Target, a DUF968 domain-containing protein: MSTAAEKRYMAQVAALGCAICRRLGLGVTPAQVHHPRADAGMGQRASDFDTIPLCPYHHTGDGGFHALGPVRFAAEYGVTERELTEQTRRDVEQANTDARLW

Starting nanobody: EVQLVESGGGVVQPGGSLRLSCAASGFAVSRAALYWYRQAAGIERELIASIYANGRTVYVDSVKGRFTISRDNSENTMYLQMNSLRAEDTGLYYCAALILLPNGQLKKYWGQGTLVTVSS

The site centers on target residues C21 to P30, where a helix ends and runs into a loop. It also takes in the target's C55, Y57 and H58, and another helix end at A75 to G78. Numbering runs sequentially along each chain, with no antibody scheme, and CDR1 to CDR3 are the nanobody's binding loops. Every structure and binding effect here is a computed prediction, not an experimental finding.

## Trial 1: Two tyrosines

Problem: Will R to Y at position 56 and L to Y at position 106 let the binder engage the target more strongly?

Solution: No, far less strongly, by prediction, so the starting design remains the baseline. Binder R56, in CDR2, lies near target R23, while L106, in CDR3, rests against target C21 and Y57. The variant cannot be placed reliably on the target, so contacts don't reveal which swap hurts.

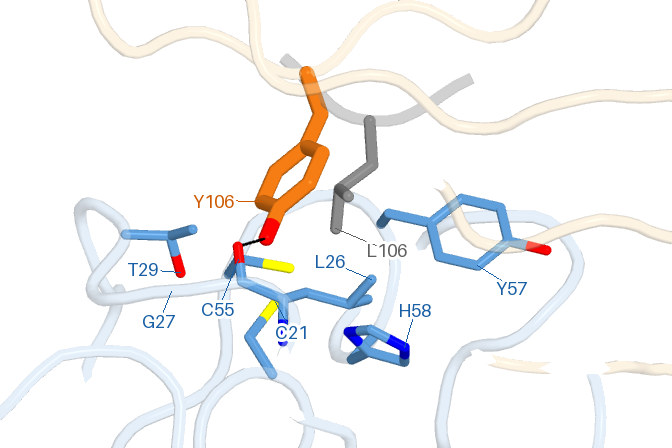
L to Y at position 106, with the old side chain gray, the new one orange, and target residues including C21 and Y57 blue. Only one of the repeated predictions is pictured each time, with dashes for its possible hydrogen bonds; only those that persist from model to model count as bonds in the text.

## Trial 2: Reversing a charge

Problem: What's R to E at position 56 likely to do to binding?

Solution: Likely nothing, and the baseline stays. Glutamate removes a positive charge from beside target R23, but only grazes that arginine. Charges here may be too exposed to water to matter much.

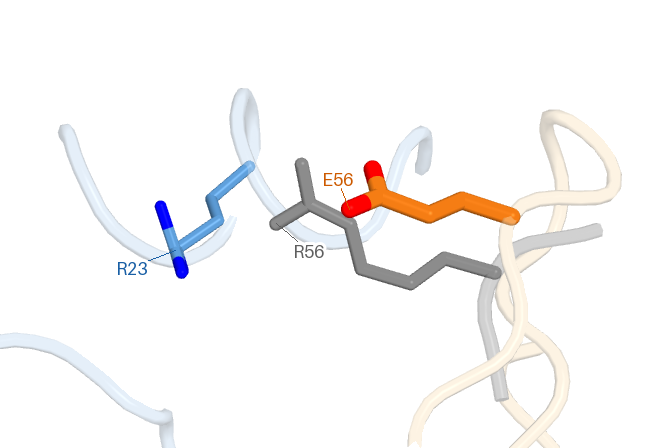
R to E at position 56, with target R23.

## Trial 3: Two small trims

Problem: Claim: Y to F at position 52 plus I to V at position 99 makes a better binder than the baseline. Agree or disagree?

Solution: Disagree; predicted binding is about equal, and neither swap is kept. Without its hydroxyl, CDR2 residue 52 loses a hydrogen bond to the target's E76 backbone, but keeps target L24 and adds R23 and Y77. Binder V58 also meets target G78, so gains may offset the loss. Neither residue at CDR3 position 99 makes lasting contact.

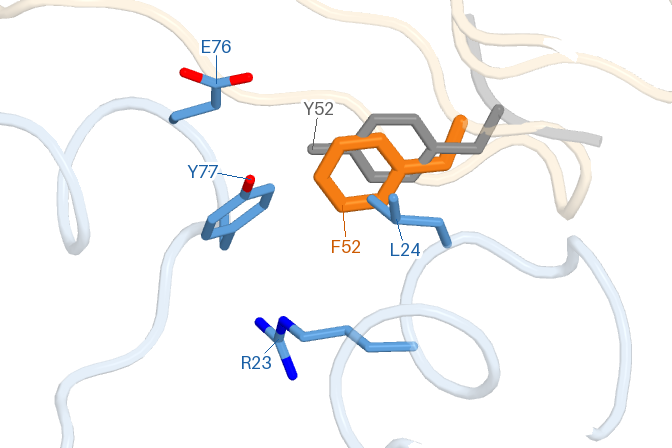
Y to F at position 52, with target R23, L24, E76 and Y77.

## Trial 4: Lysine in CDR3

Problem: Will L to K at position 100 let the binder engage the target more strongly?

Solution: Yes, more strongly in the model, and this becomes the baseline. Leucine simply leans on target T29. Lysine hydrogen-bonds to T29 and to the target backbone at L26 and V28. Its long, flexible chain seems well suited to delivering an amine to the loop's available oxygens.

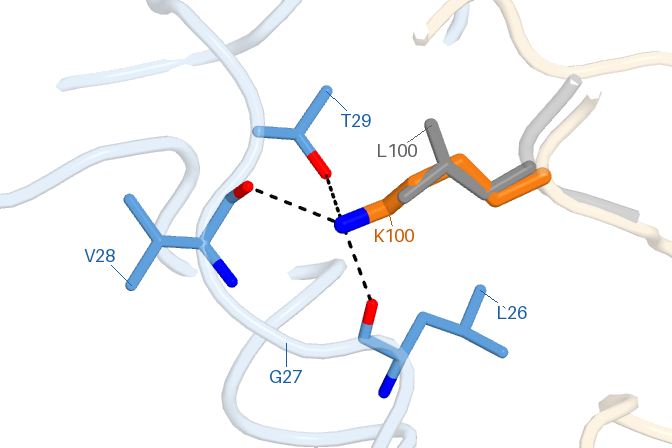
L to K at position 100, with target L26 through T29.

## Trial 5: Shorter side chains

Problem: What are R to V at position 31 and N to S at position 54 likely to do to binding?

Solution: Likely diminish it, so both are dropped. CDR1 residue 31 only brushes target L26 either way. In CDR2, N54 hydrogen-bonds to the target's R23 backbone and sits against G25, whereas serine merely skims that stretch. Its shorter reach is a plausible cause, though the swaps aren't separated.

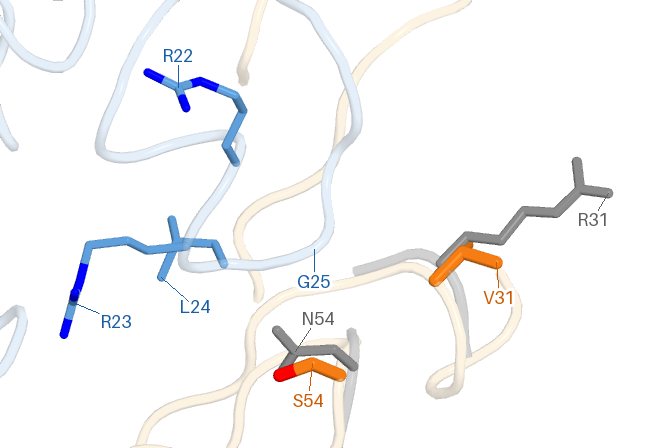
N to S at position 54 and R to V at position 31, with target R22 through G25.

## Trial 6: Isoleucine in CDR1

Problem: Claim: Y to I at position 35 improves on the baseline. Agree or disagree?

Solution: Disagree; it is predicted to bind worse and isn't kept. Tyrosine lightly touches target L24, E76 and Y77, while isoleucine just reaches Y57. Binder L106 gains target T29, and binder K108 gains target Y57 and a salt bridge to D62, but K100 loses its bond to the target's L26 backbone. An aromatic ring at 35 may help position the neighboring loops.

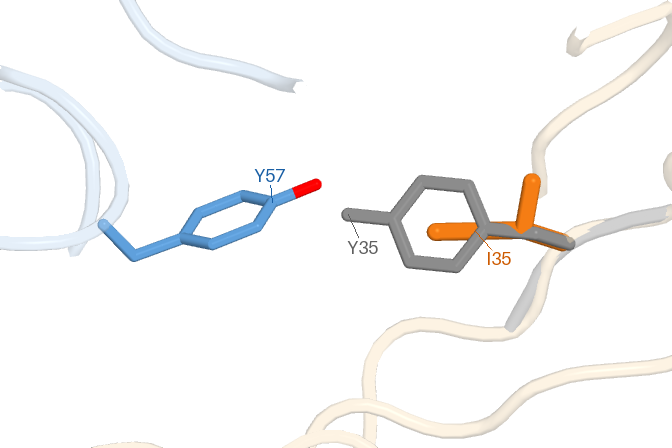
Y to I at position 35, with target Y57 and the old binder laid onto the new pose.

## Trial 7: Two small hydroxyl residues

Problem: Will R to S at position 31 and K to T at position 100 strengthen the binder's hold?

Solution: No, the predicted hold is far weaker, and the baseline stands. Binder residue 31 remains marginal to the interface. Threonine at 100 gives up lysine's hydrogen bonds to target L26, V28 and T29 and hardly reaches the loop, which probably explains much of the drop.

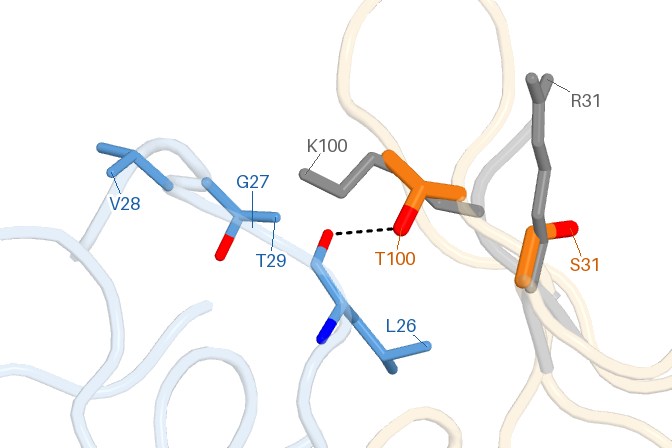
K to T at position 100 and R to S at position 31, with target L26 through T29.

## Trial 8: Moving bulk within CDR2

Problem: What are S to K at position 50 and Y to S at position 52 likely to do to binding?

Solution: Likely diminish it greatly, so neither carries forward. In the baseline, S50 grazes target E76, and Y52 lies against target L24 while bonding to the E76 backbone. The variant has no dependable modelled placement. Losing the ring, crowding in a lysine, or both could be responsible.

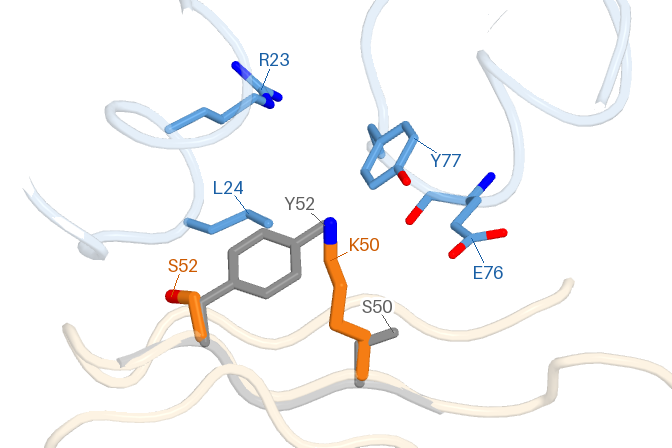
Y to S at position 52 and S to K at position 50, laid onto the earlier pose with target R23, L24, E76 and Y77.

## Trial 9: Tyrosine and serine

Problem: Claim: R to Y at position 56 with L to S at position 98 binds better than the baseline. Agree or disagree?

Solution: Disagree; computed binding is far worse, and the baseline holds. Binder L98, in CDR3, nestles against target L26 and Y57, a greasy surface that small, polar serine should cover poorly. But the variant's position is uncertain, and it shares Y56 with trial 1, so the tyrosine is also a suspect.

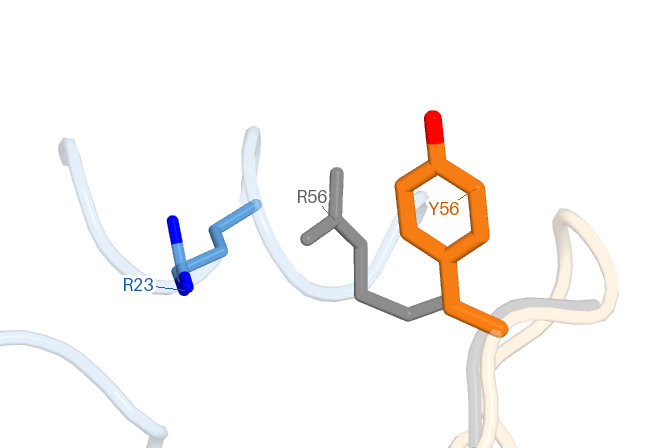
R to Y at position 56, laid onto the earlier pose with target R23.

## Trial 10: Aspartate and phenylalanine

Problem: Will R to D at position 56 and L to F at position 98 let the binder engage more strongly?

Solution: No, less strongly in the prediction, so both are set aside. Aspartate finds no consistent partner. Phenylalanine keeps target L26 and Y57 and adds L24 and H58. Binder Y37 gains a hydrogen bond to target E76, while N54 loses its bond to target R23. The broader contact doesn't explain the decline, though the ring may fit awkwardly.

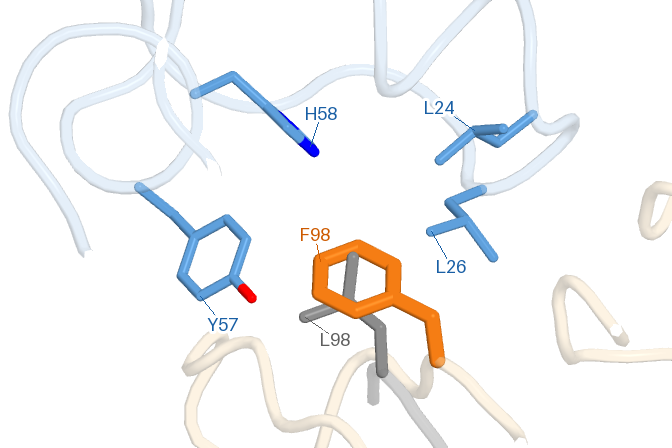
L to F at position 98, with target L24, L26, Y57 and H58.

## Trial 11: A hydroxyl and a methyl

Problem: What are Y to F at position 35 and G to A at position 104 likely to do to binding?

Solution: Likely enhance it, and both join the baseline. F35 keeps the ring but makes no persistent target contact. A104, in CDR3, brushes target P30 as well as the T29 that glycine grazes. The benefit may be indirect: in the binder's framework, Y37 gains a hydrogen bond to target E76 and E44 a salt bridge to target R72, although N54 loses its bond to target R23. Neither swap can take sole credit.

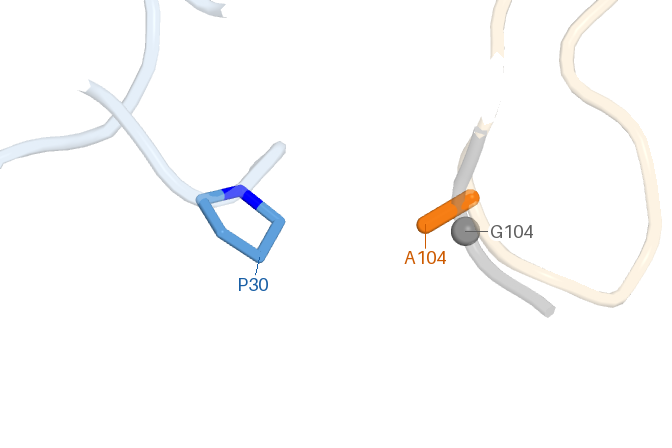
G to A at position 104, with target P30.

## Trial 12: Neighbors in CDR2

Problem: Claim: A to S at position 53 plus N to D at position 54 makes a better binder. Agree or disagree?

Solution: Disagree; it is expected to bind worse, leaving the baseline unchanged. Serine keeps alanine's contacts with target L24 and G25 and adds a hydrogen bond to the G25 backbone. Binder R56 and L106 pick up target R23 and C55, respectively. Aspartate, however, loses asparagine's contact with G25, perhaps because its negative charge is unwelcome among the carbonyl oxygens at a helix end.

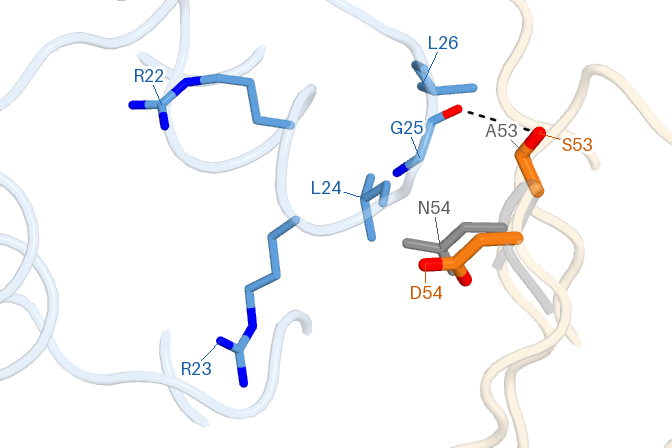
A to S at position 53 and N to D at position 54, with target R22 through L26.

## Trial 13: Slightly longer side chains

Problem: Will V to L at position 58 and A to N at position 104 let the binder engage more strongly?

Solution: Yes, more strongly by prediction, and both enter the baseline. In CDR2, leucine reaches target G78 where valine has no regular contact, and N104 settles against target P30, which alanine only skims. Binder N54 regains its bond to target R23, while the E44 salt bridge goes. Extra reach at either position could account for the gain.

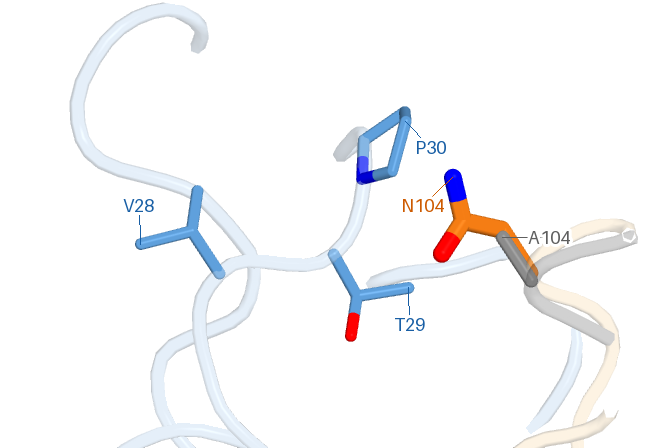
A to N at position 104, with target V28, T29 and P30.

## Trial 14: One smaller, one larger

Problem: What are A to G at position 33 and N to F at position 54 likely to do to binding?

Solution: Likely diminish it sharply, so neither is kept. In CDR1, glycine lacks the methyl that meets target L24. Phenylalanine loses asparagine's hold on target R23 and G25. Even the unchanged binder A53 loses its backbone bond to L24 and its contact with G25, suggesting that CDR2 no longer seats on the helix end.

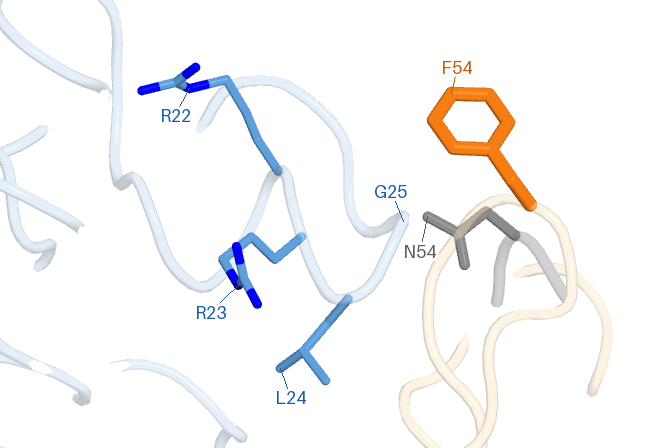
N to F at position 54, with target R22 through G25.

## Trial 15: Neighbors in CDR3

Problem: Claim: I to V at position 99 with K to R at position 100 beats the baseline. Agree or disagree?

Solution: Disagree; modelled binding is worse, and the baseline stays. Residue 99 still has no stable target partner. Arginine keeps lysine's interactions with target L26 and T29, but bonds to the backbone of G27 instead of V28. Its broad, flat tip may suit this loop less well than a compact amine, though the contacts alone don't settle it.

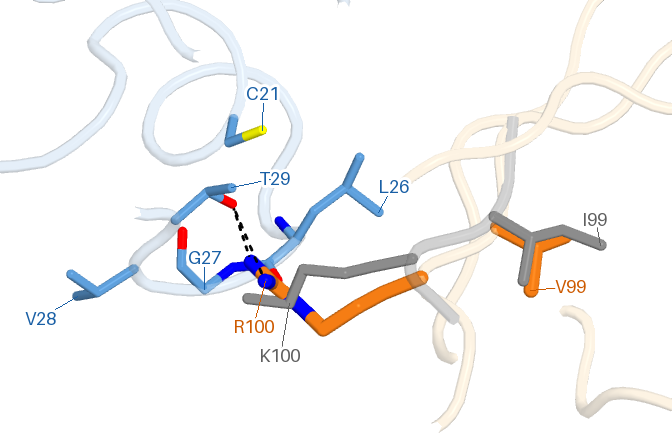
K to R at position 100 and I to V at position 99, with target C21 and L26 through T29.

## Trial 16: Leucine and glycine

Problem: Will K to L at position 100 and N to G at position 104 tighten binding?

Solution: No, binding is predicted to loosen, so both are dropped. Leucine still rests on target T29, but its side chain cannot hydrogen-bond to the loop, and glycine gives up target P30. This agrees with trial 4, which isolates lysine's advantage over leucine.

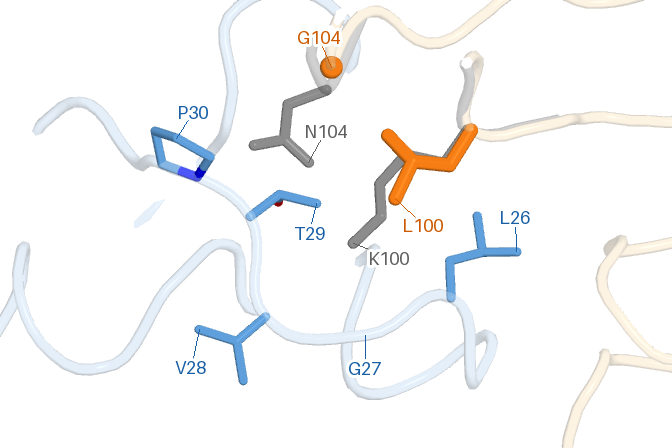
K to L at position 100 and N to G at position 104, with target L26 through P30.

## Trial 17: Adding polar groups

Problem: What are F to Y at position 35 and L to K at position 106 likely to do to binding?

Solution: Likely diminish it greatly, and the baseline stands. Either ring at 35 makes only glancing contact. Lysine at 106 touches target C21 and Y57 as leucine does, but putting a charge on that nonpolar patch is probably costly. Binder K100 also loses its grip on target T29.

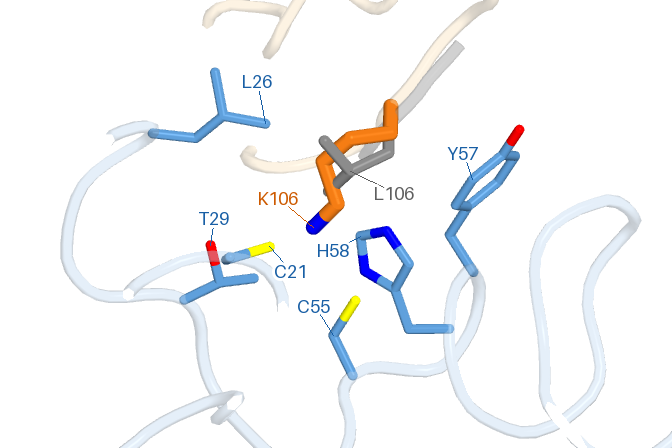
L to K at position 106, with target residues including C21, T29 and Y57.

## Trial 18: Valine and histidine

Problem: Claim: A to V at position 32 plus L to H at position 106 makes a better binder. Agree or disagree?

Solution: Disagree; it is predicted to bind far worse and isn't kept. CDR1 residue 32 grazes target L26 either way, histidine retains target C21 and Y57, and binder L58 adds target Y77. These contacts don't explain the drop. Histidine may be too polar or rigid for the patch, or valine may crowd CDR1.

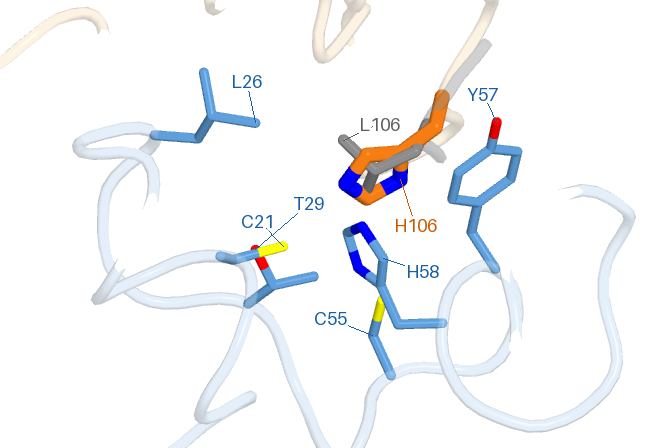
L to H at position 106, with target residues including C21, C55 and Y57.

## What this target wants

The best design of the series comes from trial 13: EVQLVESGGGVVQPGGSLRLSCAASGFAVSRAALFWYRQAAGIERELIASIYANGRTLYVDSVKGRFTISRDNSENTMYLQMNSLRAEDTGLYYCAALIKLPNNQLKKYWGQGTLVTVSS

It differs from the start by carrying F35, L58, K100 and N104. Its predicted binding is far better, and its interface is modelled with confidence.

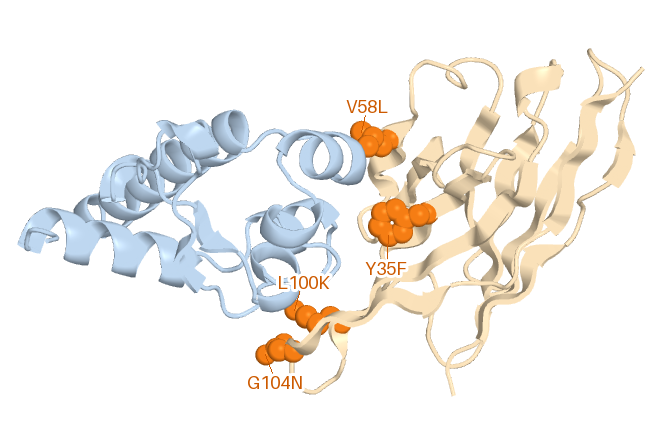
The final complex, with the target pale blue, the binder pale orange, and side chains that differ from the start as orange spheres.

The predictions favor a binder that hydrogen-bonds to the target's exposed backbone. Lysine at 100 serves the target's L26 to T29 loop, and designs with leucine, threonine or arginine there fare worse. At the target's R23 to G25 helix end, the favored binder residues are alanines at 33 and 53, an aromatic ring at 52 and asparagine at 54.

Around those bonds, the predictions favor leucines at 98 and 106 to cover target C21, L26 and Y57, and an aromatic ring at 35. Binder L58 and N104, favored as a pair, extend the interface to target G78 and P30, while binder Y37, L47 and K108 surround target E76.

Reversing the charge at binder position 56 brings no predicted gain. The models argue against isoleucine at 35 and, less certainly because the swaps come in pairs, against polar or bulky replacements at 98 and 106, serine at 52, tyrosine at 56, and serine, aspartate or phenylalanine at 54.